The target was a hemerythrin domain-containing protein from Rhodospirillales.

Target sequence: MYQMNLRVLQILHDEHLTTLGLLDRFDRVLKKVGPSGAPDTGDAETALLLADVIANMKDEAECHFNFEEEHLFPRFSQLADPGIPAMLRAEHEAIRPLARRLVELGGQAGADGFGAESWREFHQIGRELIERETFHVQKEEMGFLPALDQMLSPDDASQLAEIYAASKGGS

Starting binder sequence: MLKALFKAFLDDDDDDDYKGIWEKFKKFPEKFITLFRDFRKNGDGDKSDEREFLKFILKYIEEIFKAMDEYPEKRR

Modelled complex:
Amino acid sequence: MYQMNLRVLQILHDEHLTTLGLLDRFDRVLKKVGPSGAPDTGDAETALLLADVIANMKDEAECHFNFEEEHLFPRFSQLADPGIPAMLRAEHEAIRPLARRLVELGGQAGADGFGAESWREFHQIGRELIERETFHVQKEEMGFLPALDQMLSPDDASQLAEIYAASKGGS
Amino acid sequence: MLKALFKAFLDDDDDDDYKGIWEKFKKFPEKFITLFRDFRKNGDGDKSDEREFLKFILKYIEEIFKAMDEYPEKRR
Repeated sequence: MYQMNLRVLQILHDEHLTTLGLLDRFDRVLKKVGPSGAPDTGDAETALLLADVIANMKDEAECHFNFEEEHLFPRFSQLADPGIPAMLRAEHEAIRPLARRLVELGGQAGADGFGAESWREFHQIGRELIERETFHVQKEEMGFLPALDQMLSPDDASQLAEIYAASKGGS
Repeated sequence: MLKALFKAFLDDDDDDDYKGIWEKFKKFPEKFITLFRDFRKNGDGDKSDEREFLKFILKYIEEIFKAMDEYPEKRR
């Protein structure tokens, strides 16, 4: 496995590991309950997992994707080629509405519980989101981040780490 | 040239371990970045050559990502 040398890329890598772990656990809940059931939200572990997934997907769509689009994709395109950034941006645009709808449905369920229709939609959105985000993260881990780790100067990487930290603090 | 080699690698018709071929395929972009790193260590420091080699590697990695999208059942 490739290990990042630059701090900002290690931070993004760590976020990817957290996301993949949450998505794996989420996938297991969705498979166990099925589209026609309802989760036991009275179970503390299930409730915490759903809350963690929702918070993670919100942060992903609002902070992680924005940082890549504003600061990494332009640098990658200038230093190398716009092909991979264009592909990844299109994936962000497919993932964002799924993440936003998941957050919306999860928030409503936190107040009122899941009904049959809200669970069916949450389940459907969740399964599509898991598939799309997992592949997206794999592409970033397999090629995009390692290439940036070879291309970015240490000074740029240090500035980018500060920019990213500030964006997380302002949310 | 590397596109033709990549296609020949995929067209290797040893059909008894498709999952093993897929696992090699998924590791191919990382192998290329490692090759670029070694190129920089052992080269003459000519940034024009390094940039051209990196661009070439990244176009090949992009083709691998497109292949991943075409065969979703092999992602797992």

All structures and changes in binding described here were predicted by computer, and none was measured in the lab.

The first mutant carried Lys26→Arg, in the binder's second helix, and the edit was predicted to be harmless. The lysine had only grazed the target's Met142, and the arginine found no lasting partner, although the binder's neighboring Phe25 came to rest against that methionine. One long, positive side chain had replaced another at the margin of the interface. The starting design remained the reference, the best design so far and the one on which the next mutant was built.

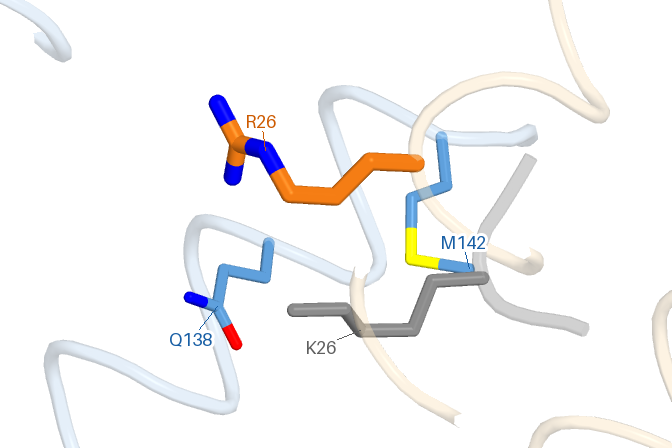
Lys26→Arg near the target's Gln138 and Met142, with the old side chain in gray, the new one in orange and target residues in blue. These views use one predicted model apiece and draw its polar contacts as dashes; a bond that most other predictions lack is treated as absent in the text.

The second mutant combined Lys26→Arg with Pro72→Tyr, near the end of the third helix, and was more likely to bind, by the model. Pro72 had scarcely reached the target's Glu131, whereas the tyrosine lay against both Glu131 and Phe135. Arg26 only brushed the target's Met142. Since the arginine had done nothing alone, the tyrosine was the likely source of the gain, perhaps because its broad ring covered surface that proline could not reach. This mutant became the reference, with both edits carried forward.

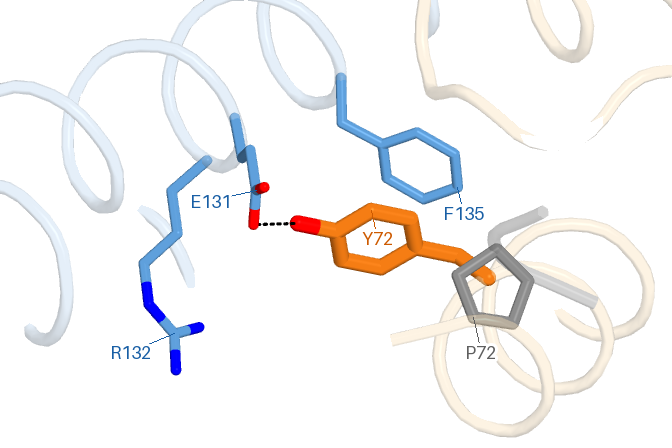
Pro72→Tyr beside the target's Glu131, Arg132 and Phe135.

Glu62→Gln and Tyr72→Phe, both in the third helix, were together predicted to be neutral. Glu62 had rested on the target's Gly83 and Ile84, with its negative charge close to that of the target's Asp81. Glutamine kept the two contacts and removed the like-charge pairing. Phe72 still met the target's Glu131 and Phe135 and added Arg132, while a few contacts elsewhere were lost. Unless the edits offset each other, neither the charge at 62 nor the hydroxyl at 72 mattered much. The reference was unchanged.

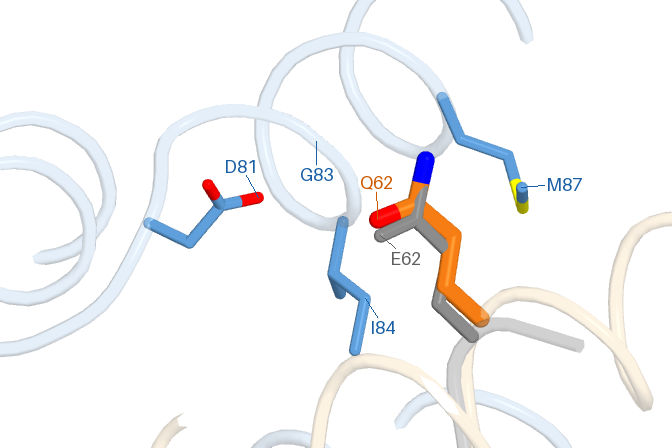
Glu62→Gln among the target's Asp81, Gly83, Ile84 and Met87.

The next mutant made three edits in the second helix, Pro29→Ala, Phe36→Leu and Arg37→Lys, and was less likely to bind, by the model. Ala29 kept the contact with the target's Met142, and Leu36 kept the one with its Gln150. Arg37 had hydrogen-bonded to the target's Tyr2 and leaned on both Tyr2 and Gln150, but the lysine only skimmed Gln150. All three side chains had become smaller, so thinner coverage of the target was a possible cause, though no single edit could be blamed. None was kept.

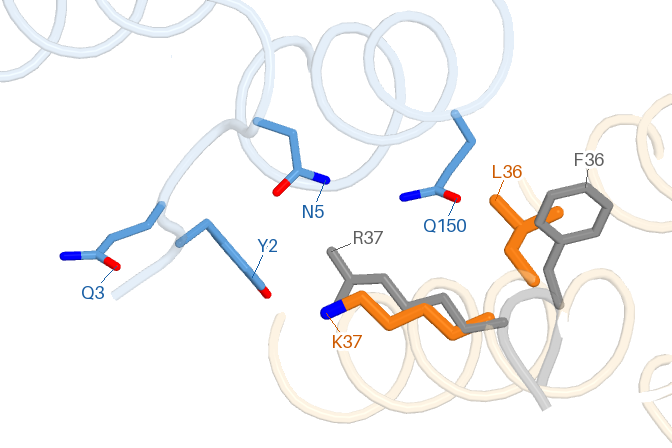
Arg37→Lys and Phe36→Leu, with the target's Tyr2, Gln3, Asn5 and Gln150.

Glu62→Asp with Asp69→Glu was predicted to be very harmful. In the reference, Glu62 lay on the target's Gly83 and Ile84, and Asp69 formed a salt bridge with the target's Lys139 while sitting near its Glu91. The mutant could not be placed on the target with any confidence, so there were no new contacts to compare. Each edit preserved charge and changed length by just one carbon, which suggested that reach mattered at one or both positions. The mutant was discarded.

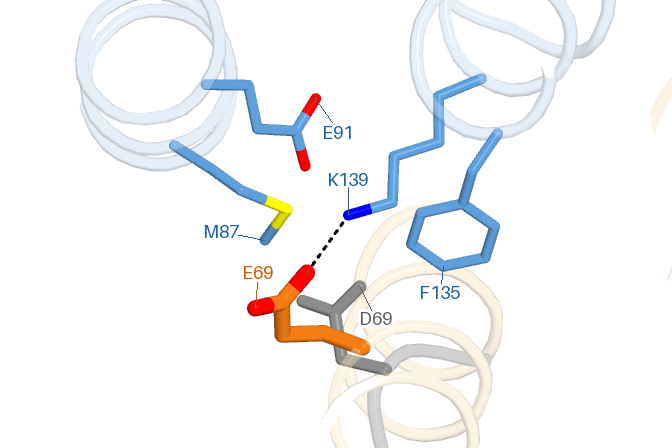
Asp69→Glu, with the target's Met87, Glu91, Phe135 and Lys139.

Ile33→Trp, a single edit in the second helix, was predicted to be helpful. The isoleucine had touched the target's Tyr2, Pro146 and Gln150. Tryptophan spread over Tyr2, Gly143, Pro146 and Ala147 and made a hydrogen bond to the backbone of the target's Met142. Glycine and alanine leave room on a helix surface, and the large indole ring probably suited that room, with its NH able to donate to a backbone carbonyl. The gain came even though the binder's Phe25 lost its contact and its Arg37 lost a hydrogen bond. This mutant became the reference.

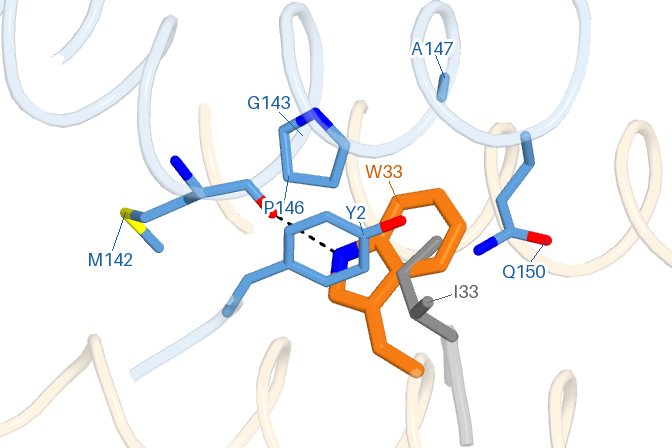
Ile33→Trp with the target's Tyr2, Met142, Gly143, Pro146, Ala147 and Gln150.

Pairing Pro29→Ala with Glu30→Asp left the binder about as likely to bind, by the model. Alanine held the target's Met142 more loosely than proline had, but the binder's Phe25 and Arg26 moved against that residue. Glu30 had lacked a regular partner, whereas aspartate touched the target's Met1 and Tyr2 and hydrogen-bonded to Tyr2. Meanwhile, the binder's Tyr18 and Ile21 lost contacts with the target's Ile130, Thr134 and Phe135. Gains and losses may have cancelled, and the reference stood.

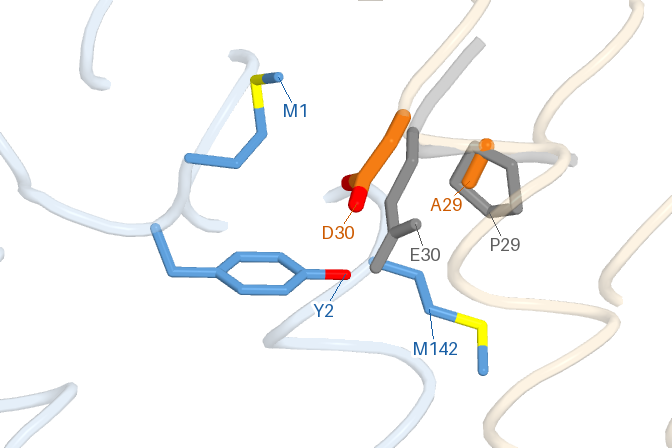
Glu30→Asp and Pro29→Ala near the target's Met1, Tyr2 and Met142.

Tyr71→Phe, in the third helix, was predicted to make no difference and was not retained. Neither ring made a consistent contact with the target, so the missing hydroxyl had no interaction there to lose. Being next in sequence to the binder's Tyr72 did not put this residue in the interface, since successive side chains in a helix point about 100 degrees apart.

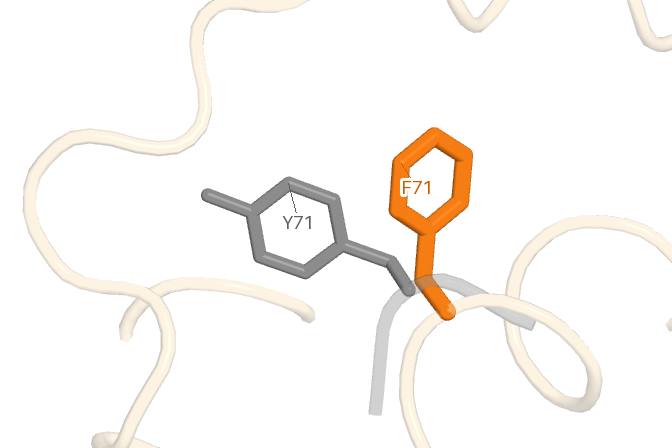
Tyr71→Phe, with no target residue near enough to be drawn.

The mutant with Lys66→Phe, also in the third helix, was no more or less likely to bind, by the model. The lysine had only glanced off the target's Met87, and the phenylalanine settled against it. The binder's Arg51 also gained a hydrogen bond to the backbone of the target's Leu79. Aromatic rings often pair well with methionine, but these additions brought no predicted benefit, and the contacts did not show why. The reference kept its lysine.

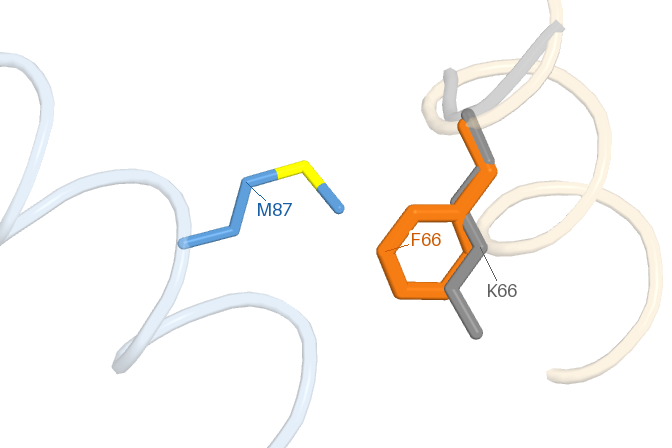
Lys66→Phe beside the target's Met87.

Trp22→Phe, Pro29→Ala and Arg40→Lys, all in the second helix, made the binder much more likely to bind, by the model. Trp22 had lain on the target's Gln138 and Met142, and the smaller phenylalanine sat instead on Thr134, Phe135 and Gln138. Ala29 made only light contact with the target's Met142, and Lys40 kept the hydrogen bond that arginine had made to its Gln150.

Around these edits, the binder's Phe25 gained contact with the target's Met142, its Arg26 hydrogen-bonded to the target's Gln138, and its Tyr72 reached the target's Arg132. The binder's Tyr18 and Ile21 gave up some contacts. The smaller side chains may have let the helix seat better, but the credit belonged to the three edits as a set. All were carried into the new reference.

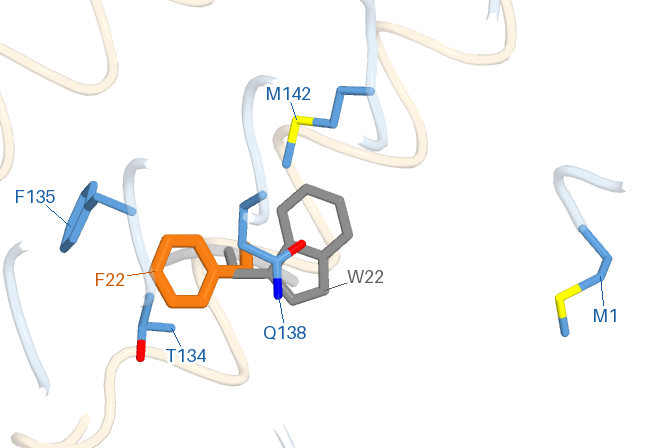
Trp22→Phe with the target's Met1, Thr134, Phe135, Gln138 and Met142.

The combination of Phe25→Leu, Arg37→Lys and Met68→Leu was predicted to be harmful. Leu25 still touched the target's Met142, and Leu68, in the third helix, still met the target's Phe135, Lys139 and Met142. Lys37 even reached the target's Tyr2, where the arginine no longer had a stable contact. The edited positions therefore offered little explanation. Contacts elsewhere shifted both ways, and the loss of the hydrogen bond from the binder's Arg26 to the target's Gln138 may have contributed. The reference was retained.

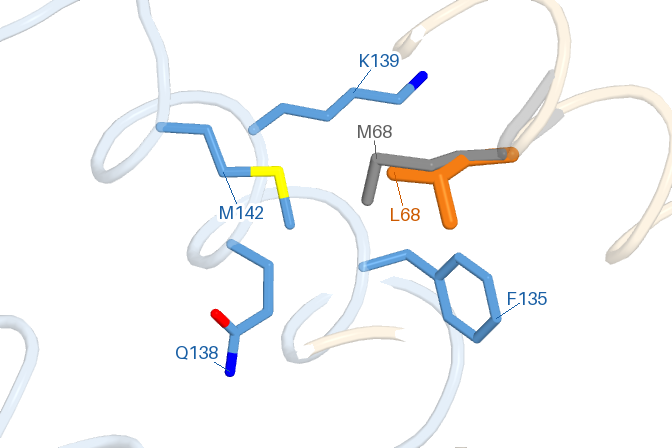
Met68→Leu beside the target's Phe135, Gln138, Lys139 and Met142.

Another mutant combined Glu62→Met, Met68→Leu and Arg76→Gln, a set predicted to be harmless. Met62 kept the target's Gly83 and Ile84, added Met87 and brought no charge near Asp81. Leu68 held only the target's Met142, letting go of Phe135 and Lys139. At the binder's tail, Arg76 had been near the like charge of the target's Arg132, and glutamine instead hydrogen-bonded to the target's Glu131, while the binder's Tyr72 lost its own bond to that residue. Removing two like-charge pairings yielded no net gain, and the edits were dropped.

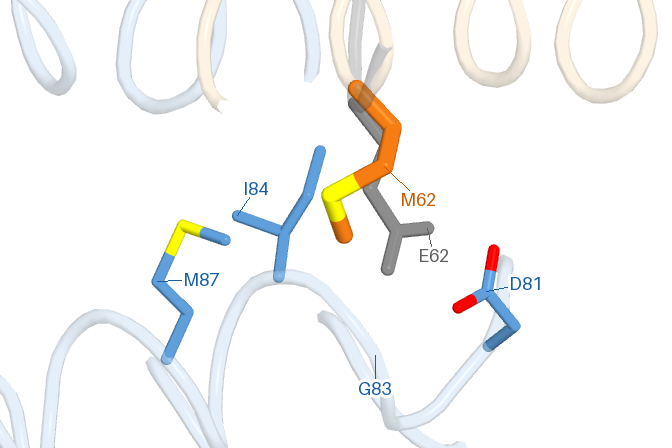
Glu62→Met with the target's Asp81, Gly83, Ile84 and Met87.

With Asp17→Gly, Phe36→Glu and Lys40→Val, the binder was about as likely to bind as the reference, by the model. Asp17, in a loop, had made a faint contact with the target's Lys31, which glycine lost. Glu36 lay against the target's Gln150 as the phenylalanine had, while valine could not replace the hydrogen bond from Lys40 to that glutamine. Such different chemistry passing without penalty suggested that this edge of the interface was permissive. The reference did not change.

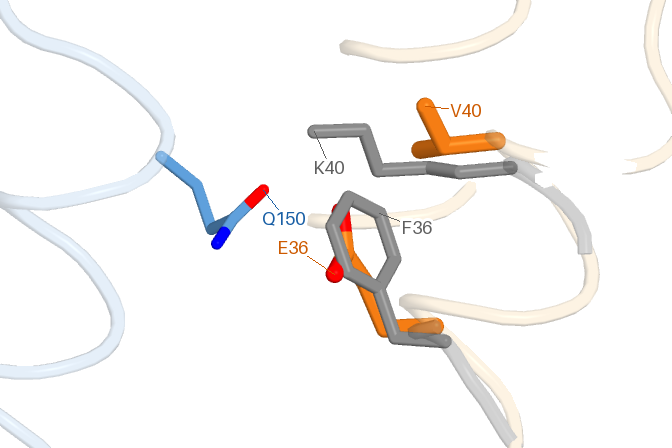
Phe36→Glu and Lys40→Val near the target's Gln150.

Glu62→Met was then made alone and was predicted to be neutral. Methionine again covered the target's Gly83, Ile84 and Met87, and the like-charge pairing with its Asp81 disappeared. This isolated edit suggested that the apparent repulsion had cost little, perhaps because water screened the charges. Glutamate, glutamine and methionine all had the length to reach the same surface. Glu62 stayed in the reference.

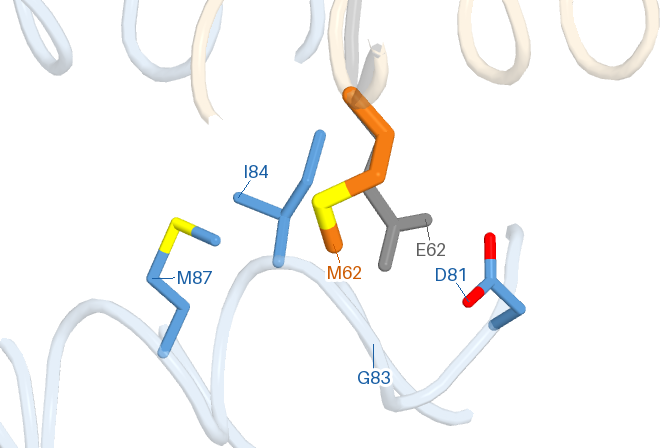
Glu62→Met as a single edit, with the target's Asp81, Gly83, Ile84 and Met87.

Ala29→Glu left the binder less likely to bind, by the model. Alanine had just brushed the target's Met142, and glutamate pressed against it, while the binder's Tyr71 gained contact with the target's Phe135. More contact thus accompanied a poorer prediction. A carboxylate is costly to shield from water, and it probably suited the nonpolar methionine less well than alanine or proline had. The edit was rejected.

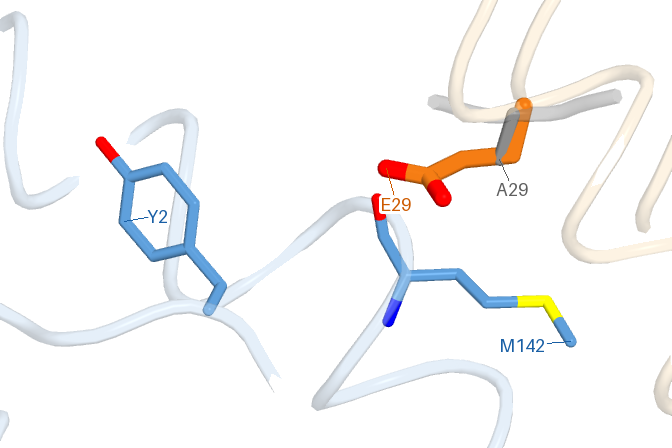
Ala29→Glu near the target's Tyr2 and Met142.

On its own, Arg37→Lys was predicted to be harmless, and the reference stood. The arginine had no persistent contact, and the lysine came only lightly against the target's Tyr2. This result shed light on the mutant that had combined Lys37 with Leu25 and Leu68. Since Leu68 had also appeared in a neutral mutant, suspicion for that earlier loss fell on Phe25→Leu, although it was never tested alone.

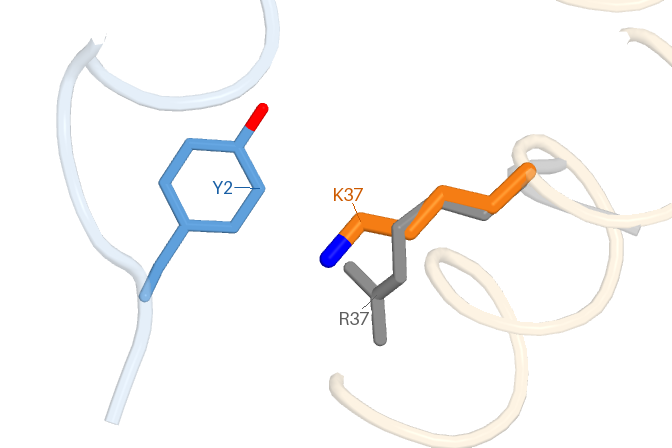
Arg37→Lys beside the target's Tyr2.

Glu62→Asp, Phe65→Trp and Tyr72→Asn, all in the third helix, were together predicted to be harmful. Aspartate lost the hold that glutamate had on the target's Gly83 and Ile84. Trp65 kept the phenylalanine's contacts with the target's Ile84, Met87 and Lys139, and added Gly143 and a hydrogen bond to the backbone of Lys139. Asn72 kept the hydrogen bond to the target's Glu131 and the contact with Phe135, but lost Arg132. Both mutants containing Asp62 had fared worse, consistent with a side chain too short for the site, though other edits accompanied it each time. These edits were not kept.

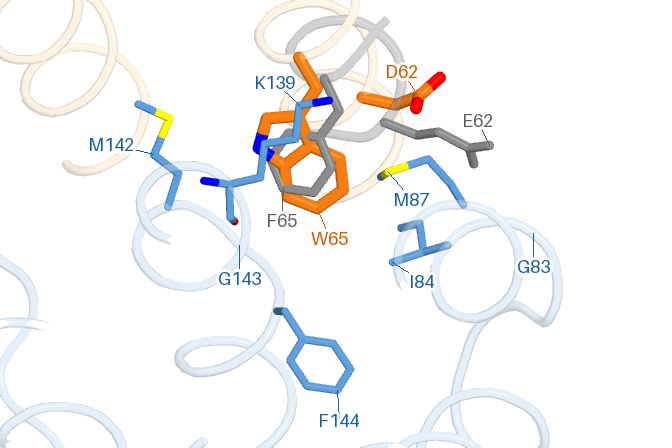
Phe65→Trp and Glu62→Asp with the target's Gly83, Ile84, Met87, Lys139, Met142, Gly143 and Phe144.

The best design overall was the reference established by the tenth mutant. It differed from the start by Trp22→Phe, Lys26→Arg, Pro29→Ala, Ile33→Trp, Arg40→Lys and Pro72→Tyr. By the model, it was far more likely to bind than the starting design, and its interface was predicted with confidence.

Final binder sequence: MLKALFKAFLDDDDDDDYKGIFEKFRKFAEKFWTLFRDFKKNGDGDKSDEREFLKFILKYIEEIFKAMDEYYEKRR

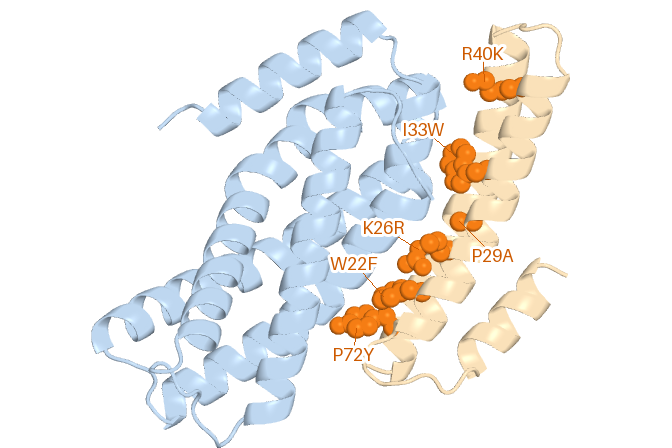
The whole final complex, with the target in pale blue, the binder in pale orange and the side chains that differ from the start as orange spheres.

Against this target, the predictions favored two binder helices presenting aromatic side chains to a largely helical surface. The clearest preferences were for tryptophan at binder position 33, over the target's Gly143, Pro146 and Ala147, and for a ring at 72, against its Glu131 and Phe135. The favored set of Phe22, Ala29 and Lys40 came with the binder's Phe25 and Arg26 engaging the target's Met142 and Gln138. In the third helix, the binder's Leu54, Leu58, Phe65 and Met68 supplied nonpolar contact, Asp69 paired with the target's Lys139, and position 62 accepted long side chains, charged or not. Binder positions 36, 37, 40, 66 and 71 appeared to allow some freedom.

The predictions argued against glutamate at binder position 29 and, less certainly, against aspartate at 62, especially alongside glutamate at 69, and leucine at 25. They did not reward every added contact or every removal of a like-charge pair, and favored instead side chains whose size and polarity matched the patch of target beneath them.